# Reading substitutions in a nanobody against YdfQ

Target, the thioredoxin-like protein YdfQ from Bacillaceae: MREFKQLTSIAMVKNFVQSHSLTFLFISRPDCSVCHGLFPQVQALMSHYPEIKPGHINADQVPETAGEFSVFTVPVLLLFVEGKEYLREARIVHLQLLDEKVGRIYKNVAG

Starting nanobody, numbered sequentially along the chain: EVQLVESGGGLVQPGRSLTLSCAASGFTFEGYIMGWYRQAPGKQRELVAAIIKGRTEYADSVKGRFTISRDNAKNSIYLQMNSLRPEDTALYYCARIRSLDAPLDGNVWGQGTQVTVSS

Modelled complex:
Amino acid sequence: MREFKQLTSIAMVKNFVQSHSLTFLFISRPDCSVCHGLFPQVQALMSHYPEIKPGHINADQVPETAGEFSVFTVPVLLLFVEGKEYLREARIVHLQLLDEKVGRIYKNVAG
Amino acid sequence: EVQLVESGGGLVQPGRSLTLSCAASGFTFEGYIMGWYRQAPGKQRELVAAIIKGRTEYADSVKGRFTISRDNAKNSIYLQMNSLRPEDTALYYCARIRSLDAPLDGNVWGQGTQVTVSS
């Protein structure tokens, strides 16, 4: 299981995305039951991609997340390449499709 | 202190138009979801429209008739309501929205502005 960095301010979030070549964000809220079921599965998936730096955002703790990433609801999963958003999955997430999409981007960037 | 002040409500005939305005203060406006809810007598408060950056969401009942817009320089949102119907009659609230899928008690609310559509 990959440990996700807990990003507790908008400044930390921005720095995290800009400081690494591949970053992945899991955006949730504490009262989101779908998020609680999904997160361990995403942690397992990220174990296949050691060059991705994964982070977690509690959108209640970091309300600026909505404006920063244009987020209306949770969960939202984002993949950034060189600080630029390349992948966005929201609401209903298909893990097999997510793995295929992440895998294609990862292969092109990390080799 | 966060404040939201609505204006522009009134009595209009069916088929006519109104524009609602909401002026916001006390927070970093452009970072938050803003929107409009409405509540008819005896009914639950329901989402009408929401906006964050260039993305919008609308209730199905108002799609194609209502348009939400946002002016970050004026810390304001607007609701253009066209082709008004009697069933649009409600108290309209401006909101700073925590999340569209979160309980409504996490939102910050204005006082509301009444829209009445009647002949």

All structures and effects on binding here are computed rather than measured, and they may be mistaken.

## 1. I33N

With the starting nanobody as the reference, is the predicted effect of I33N on affinity positive, negative, or null?

Strongly negative. In CDR1 of the binder, I33 rests against target A66 and F72. Asparagine is similar in size but polar, and this nonpolar patch probably offers its amide nothing to replace the water it would shed. The variant cannot be placed reliably on the target, so its new contacts are unknown. The reference stays.

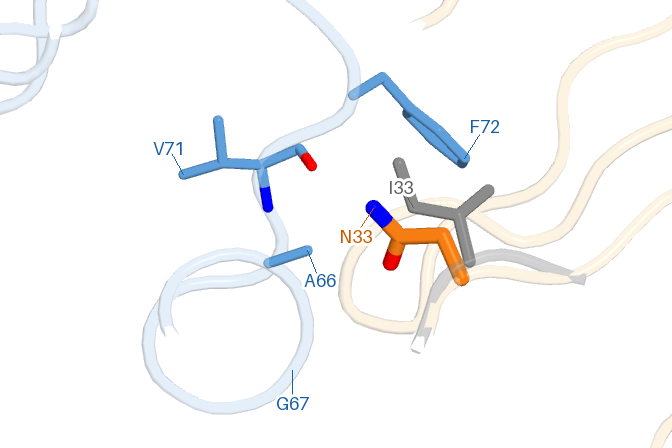
I33N laid onto the reference pose near target A66 and F72, with the old side chain gray, the new one orange and target residues blue. Throughout, dashed lines are the polar contacts of just the one model drawn; some don't hold up in repeat predictions, and the text doesn't count them.

## 2. G31A, A50S and R55N

Is the combination of G31A, A50S and R55N neutral as far as predicted binding goes?

Yes, roughly neutral. In CDR1, A31 keeps the backbone hydrogen bond to target G67 and adds contact with target E64. In CDR2, position 50 only grazes target F72 with either side chain. Binder N55 stays against F72, hydrogen bonds to target S70 instead of packing on it, and removes a positive charge near target R88. These changes may be minor or may cancel, and none is kept.

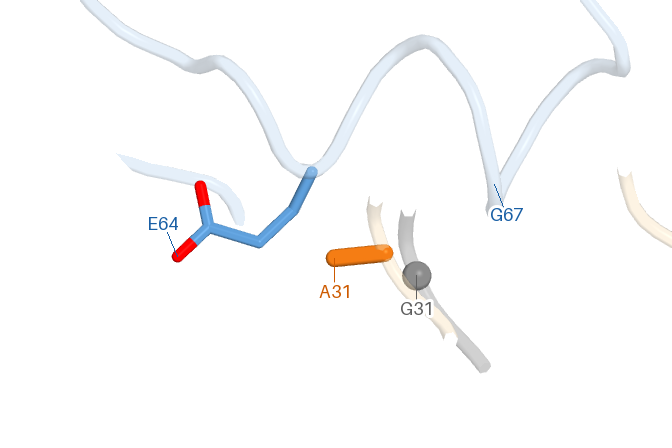
G31A beside target E64 and G67.

## 3. G31A, A50V and I52D

Would the nanobody be expected to bind better or worse after G31A, A50V and I52D?

Worse, apparently. In the reference, I52 of CDR2 lies across target A66, G67, S70 and F72, where burying a charged aspartate is likely to be costly. Binder positions 31 and 50, near target G67 and F72 respectively, also grow. With three substitutions and no dependable model of the complex, I52D is only the leading suspect. The reference is unchanged.

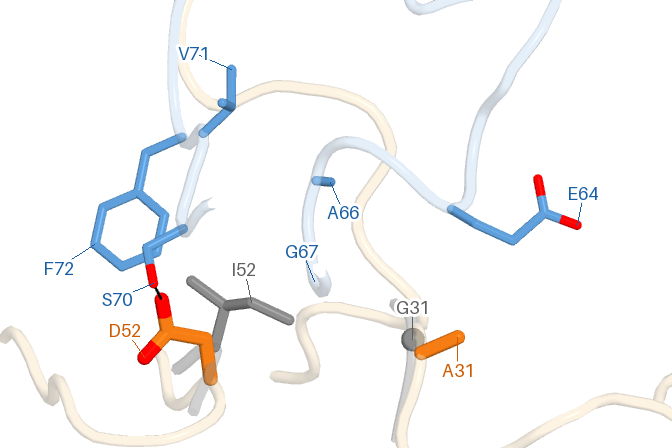
I52D and G31A with target E64, A66, G67, S70 and F72.

## 4. A50I, S99W and D101E

Does combining A50I, S99W and D101E help or hurt predicted binding?

It hurts a great deal. In the reference's CDR3, S99 hydrogen bonds to the backbone of target F72, while D101 forms a salt bridge with target R29, touches target T73 and bonds to the backbone of target V74. Glutamate keeps the charge but may overshoot these partners, and the added bulk at 50 and 99 may crowd F72. No trustworthy pose is available to check either idea, and the variant is dropped.

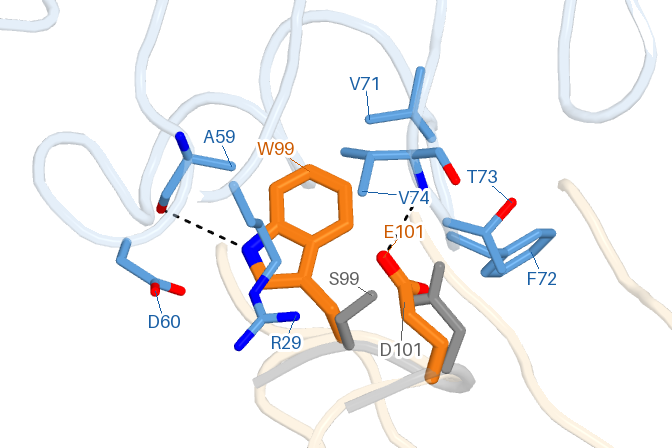
S99W and D101E near target R29, F72, T73 and V74.

## 5. R55F, R98K and P103N

Good or bad for predicted binding: R55F, R98K and P103N together?

Bad. Binder R98 in CDR3 forms salt bridges with target D31 and D60, which lysine's single amino group may span less well than arginine's broad tip. The variant also replaces R55, which lies against target S70 and F72, and P103, which hardly reaches the target but may stiffen the loop. The new pose is uncertain and the causes cannot be separated. The starting design remains the reference.

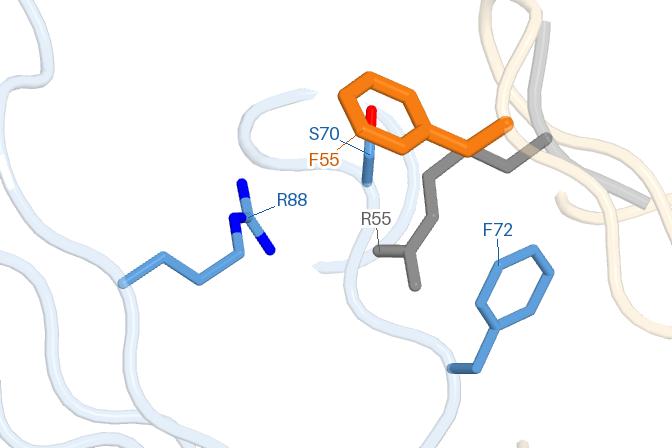
R55F beside target S70, F72 and R88.

## 6. G31Y

Is the computed effect of G31Y on affinity positive, negative, or null?

Positive, by a wide margin. Binder G31 offers only a backbone hydrogen bond to target G67. Tyrosine preserves that bond, packs against target E64 and G67, and hydrogen bonds to target K14. The gain plausibly comes from a ring that covers more of the helix surface while its polar tip suits the nearby lysine. This variant becomes the reference.

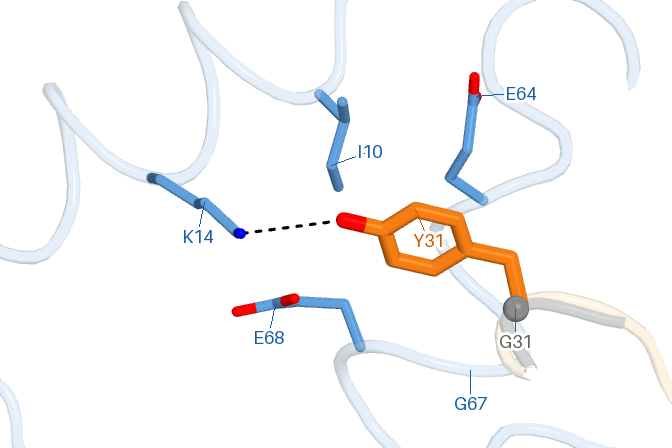
G31Y with target K14, E64, G67 and E68.

## 7. E30R

Is E30R a neutral change for modelled binding?

Yes, neutral. Binder E30 sits at the edge of the interface in CDR1, just brushing target G67. Arginine brings a positive charge near target K14, and binder K53 loses its hydrogen bond to the G67 backbone. Both look unfavorable, so the contacts do not explain the tolerance, though water may screen charges at the rim. E30 stays.

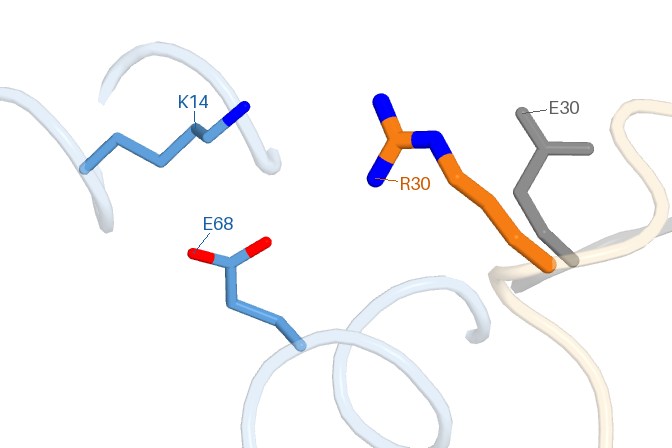
E30R near target K14 and E68.

## 8. Y31Q

Is the nanobody predicted to bind better or worse after Y31Q?

Worse. Glutamine still lies against target E64 and G67 and keeps the backbone bond to G67. It gives up the hydrogen bond to target K14 and makes one to the backbone of target E68. The exchange seems unequal, perhaps because a flexible amide covers this surface less well than a rigid ring. Y31 is retained.

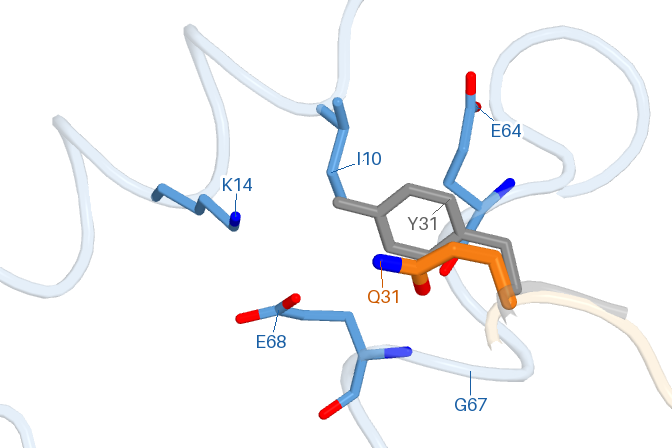
Y31Q among target K14, E64, G67 and E68.

## 9. Y31K

Does Y31K help or hurt the expected affinity?

It hurts badly. Lysine retains contact with target E64 and the backbone bond to target G67, but loses both the packing on G67 and the hydrogen bond to target K14. Its positive charge may also be unwelcome near K14. Length alone does not seem to replace tyrosine, which stays in the reference.

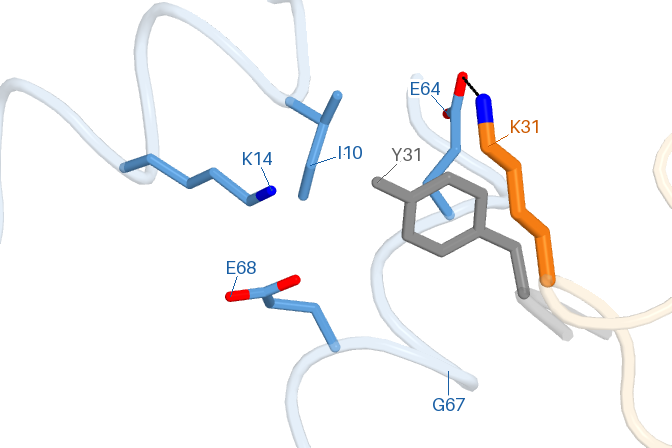
Y31K beside target K14, E64 and G67.

## 10. Y31G, E57F and R98K

Good or bad for computed binding: Y31G with E57F and R98K?

Very bad. Returning to glycine removes the side chain that meets target K14, E64 and G67, undoing the large gain of variant 6. That could explain much of the loss. E57F in CDR2 alters a neighbor of target F72, and R98K alters the partner of target D31 and D60, but their shares are unknown and the variant has no clear binding pose. All three are discarded.

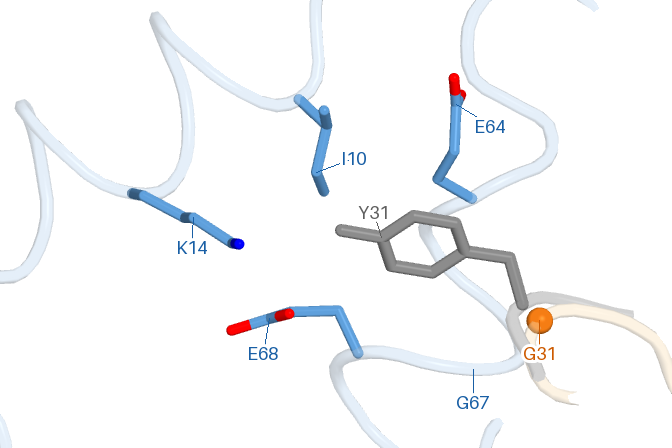
Y31G with target K14, E64 and G67.

## 11. I51Y, I52P and L100Y

Is the joint effect of I51Y, I52P and L100Y on predicted affinity positive, negative, or null?

Sharply negative. All three binder positions border target F72: I51 only marginally, I52 through packing, and L100 through both packing and a backbone hydrogen bond. Proline could distort CDR2, and either tyrosine could be too large for its place. These remain guesses, since the complex cannot be modelled with confidence. The reference holds.

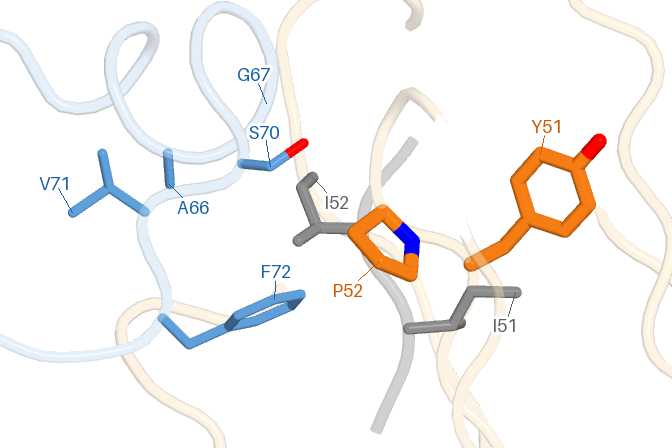
I52P and I51Y near target A66, G67, S70 and F72.

## 12. S99G

Is S99G neutral as far as predicted binding goes?

No, it is beneficial. In the reference, binder S99 touches target R29 and hydrogen bonds to the backbone of target F72, whereas glycine scarcely meets either. Lost contacts do not explain a gain. One possibility is that glycine's backbone freedom lets CDR3 seat the neighboring R98, L100 and D101 with less strain. G99 joins Y31 in the new reference.

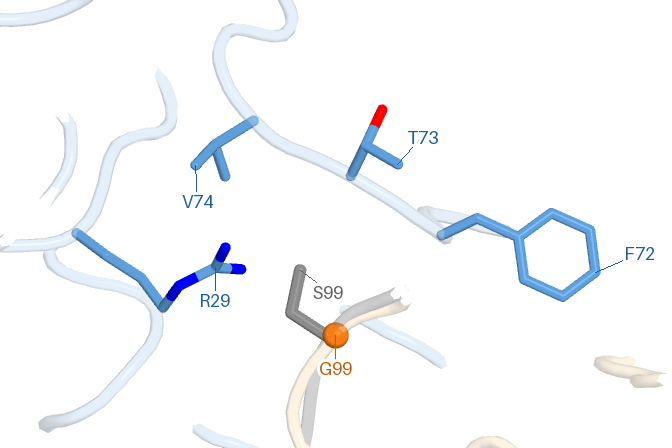
S99G beside target R29, F72 and T73.

## 13. R55N, G99Y and L100V

Would modelled binding be better or worse after R55N, G99Y and L100V?

Much worse. Binder N55 still engages target S70 and F72, and V100 keeps leucine's kinds of contact with F72. Binder Y99 adds packing on target R29 and T73 and a hydrogen bond to target D31, while binder A50 gains contact with F72. However, binder D101 loses its bond to the backbone of target V74. Bulk at 99 may be displacing the loop, although this variant does not isolate it. Nothing is carried forward.

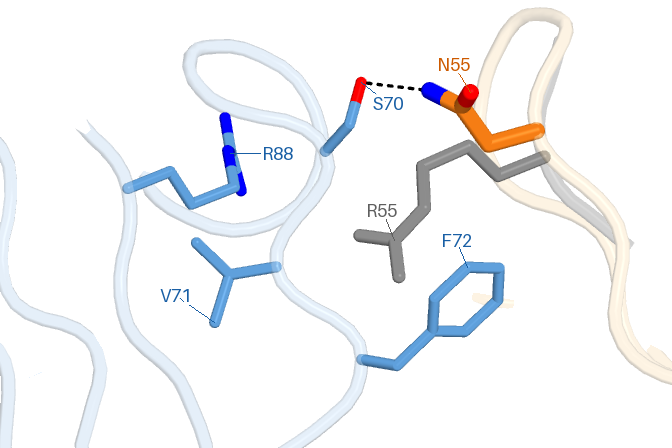
R55N with target S70, F72 and R88.

## 14. I51Q, I52V and G54D

Does the CDR2 combination of I51Q, I52V and G54D help or hurt predicted binding?

It helps. Binder V52 keeps a branched, nonpolar side chain against target A66, S70 and F72, though it no longer packs against target G67. Binder Q51 only skims F72, as I51 does, and D54 comes just within reach of S70. Elsewhere, binder K53 loses its bond to the G67 backbone, and binder E57 loses a salt bridge to target R91. The contacts give no clear reason for the gain, and no single substitution can be credited. All three enter the reference.

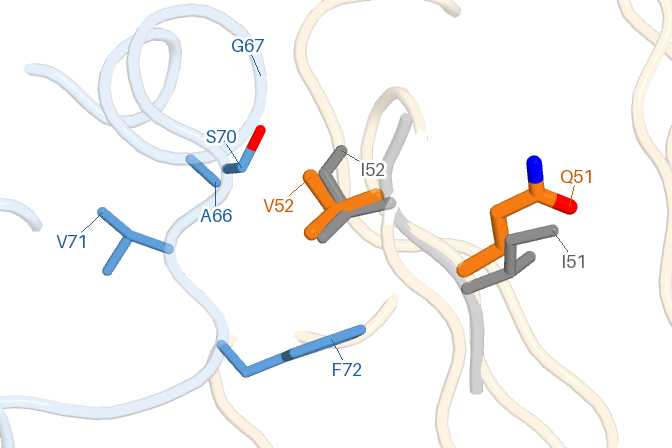
I52V and I51Q near target A66, G67, S70 and F72.

## 15. G99W

Good or bad for expected binding: G99W?

Bad. Where glycine makes almost no contact, tryptophan spreads over target A59, A66, V71, F72 and T73, and binder K53 gains contact with target S70. Yet binder D101 again loses its hydrogen bond to the backbone of target V74, as in variant 13. The repetition suggests that a large residue at 99 costs more in loop geometry than it earns in packing. G99 stays.

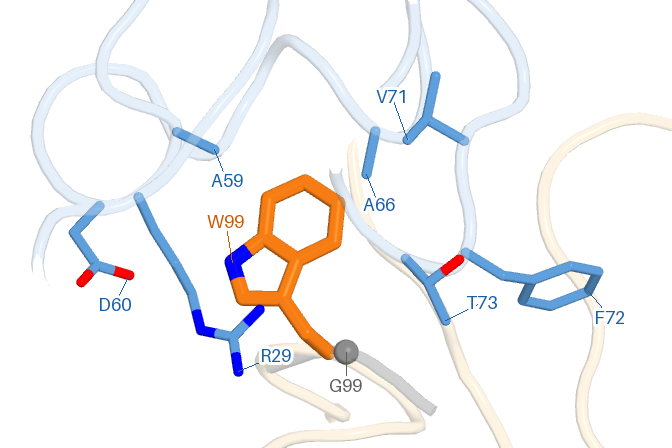
G99W among target A59, A66, V71, F72 and T73.

## 16. I33K, T56V and G99Q

Is the modelled effect of I33K, T56V and G99Q on affinity positive, negative, or null?

Heavily negative. I33K puts a charge where the binder meets the nonpolar target residues A66 and F72, and G99Q adds a side chain where glycine has fared best. Binder T56 in CDR2 has little contact to lose. Variants 1 and 15 make positions 33 and 99 the likelier causes, but there is no reliable pose to support this. The reference is unchanged.

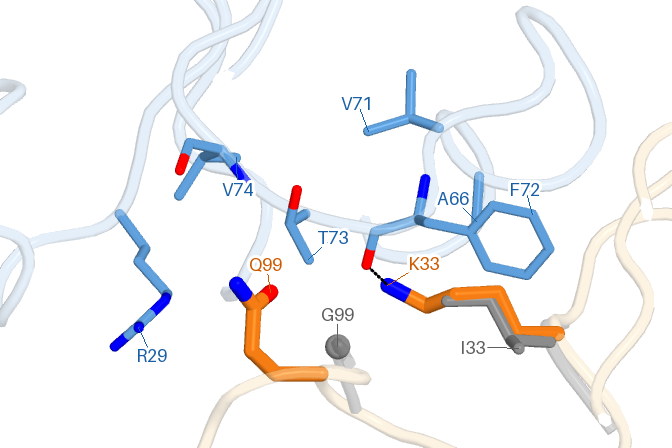
I33K and G99Q with target R29, A66, F72 and T73.

## 17. R55V

Is R55V a neutral change for computed binding?

Yes, about neutral. Binder R55 lies against target S70 and F72 and hydrogen bonds to the S70 backbone, but it also sits near the positive target R88. Valine keeps only the F72 contact. Relief from charge repulsion may offset the loss at S70, or both may matter little. R55 is kept.

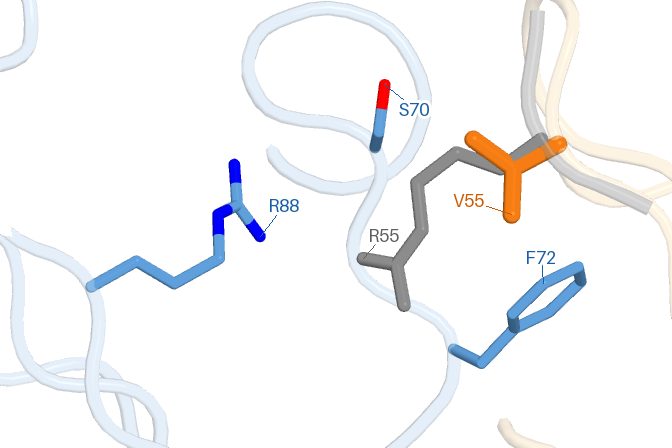
R55V beside target S70, F72 and R88.

## 18. E57G

Would the nanobody be expected to bind better or worse after E57G?

Neither, it should be similar. Removing the side chain at binder position 57 nearly abolishes its contact with target F72, while binder A50 now rests against that ring. Either the neighbor compensates or the glutamate contributes little in this reference. E57 remains.

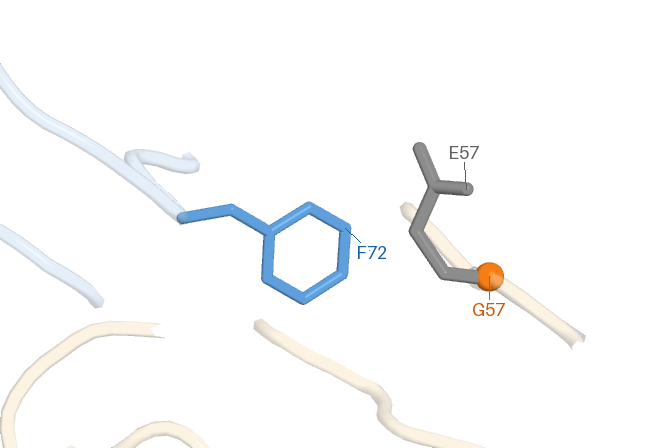
E57G next to target F72.

## 19. V52G, T56R and L100R

Does combining V52G, T56R and L100R help or hurt predicted affinity?

It hurts. Binder G52 gives up valine's packing on target A66, S70 and F72, and position 56 stays marginal. Binder R100 preserves the backbone bond and packing with F72 but brings a like charge near target R91. Binder R98 also loses its salt bridge to target D31. New contacts from binder A50 to F72, and from binder K53 to target G67 and E68, apparently fail to compensate. The blame cannot be divided among the three, and the reference stands.

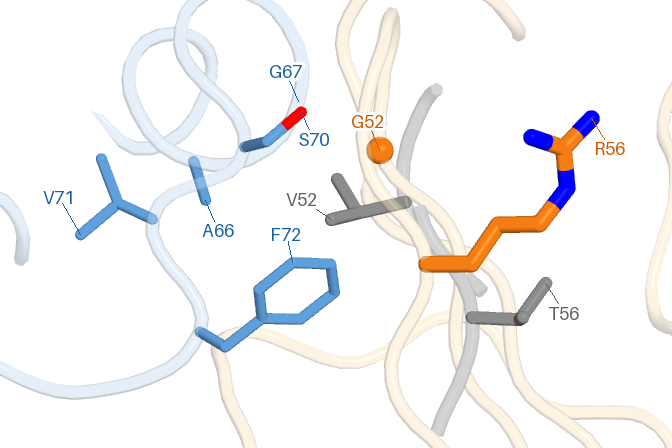
V52G and T56R near target A66, G67, S70 and F72.

## What YdfQ wants from a binder

The best design overall is variant 14, which carries G31Y, I51Q, I52V, G54D and S99G and is predicted to bind far better than the start.

Its sequence: EVQLVESGGGLVQPGRSLTLSCAASGFTFEYYIMGWYRQAPGKQRELVAAQVKDRTEYADSVKGRFTISRDNAKNSIYLQMNSLRPEDTALYYCARIRGLDAPLDGNVWGQGTQVTVSS

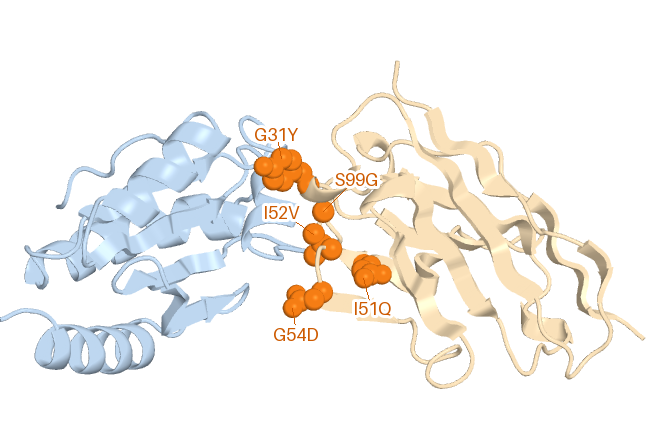
The whole final complex, with the target pale blue, the binder pale orange and the side chains that differ from the start as orange spheres.

The predictions favor a binder that surrounds target F72 and nearby A66 with nonpolar side chains, here I33, V52 and L100. The evidence is most direct at binder position 33, since 52 and 100 change only alongside other positions. At binder position 31 they favor tyrosine, which covers target E64 and G67, reaches target K14 and gives the clearest gain from a single substitution.

In CDR3, the favored designs keep R98 paired with target D31 and D60, and D101 paired with target R29 and the backbone of target V74. Between them, glycine does best at 99 despite making almost no contact. Binder Q51, V52 and D54 are favored as a set, while positions 30, 55 and 57 tolerate the single substitutions tried.

The predictions argue against polar or charged residues at binder position 33, against glycine, glutamine or lysine in place of Y31, and against bulk at 99, even when it adds contacts. More tentatively, they discourage losing the branched nonpolar side chain at 52 or exchanging R98 and D101 for other residues of the same charge.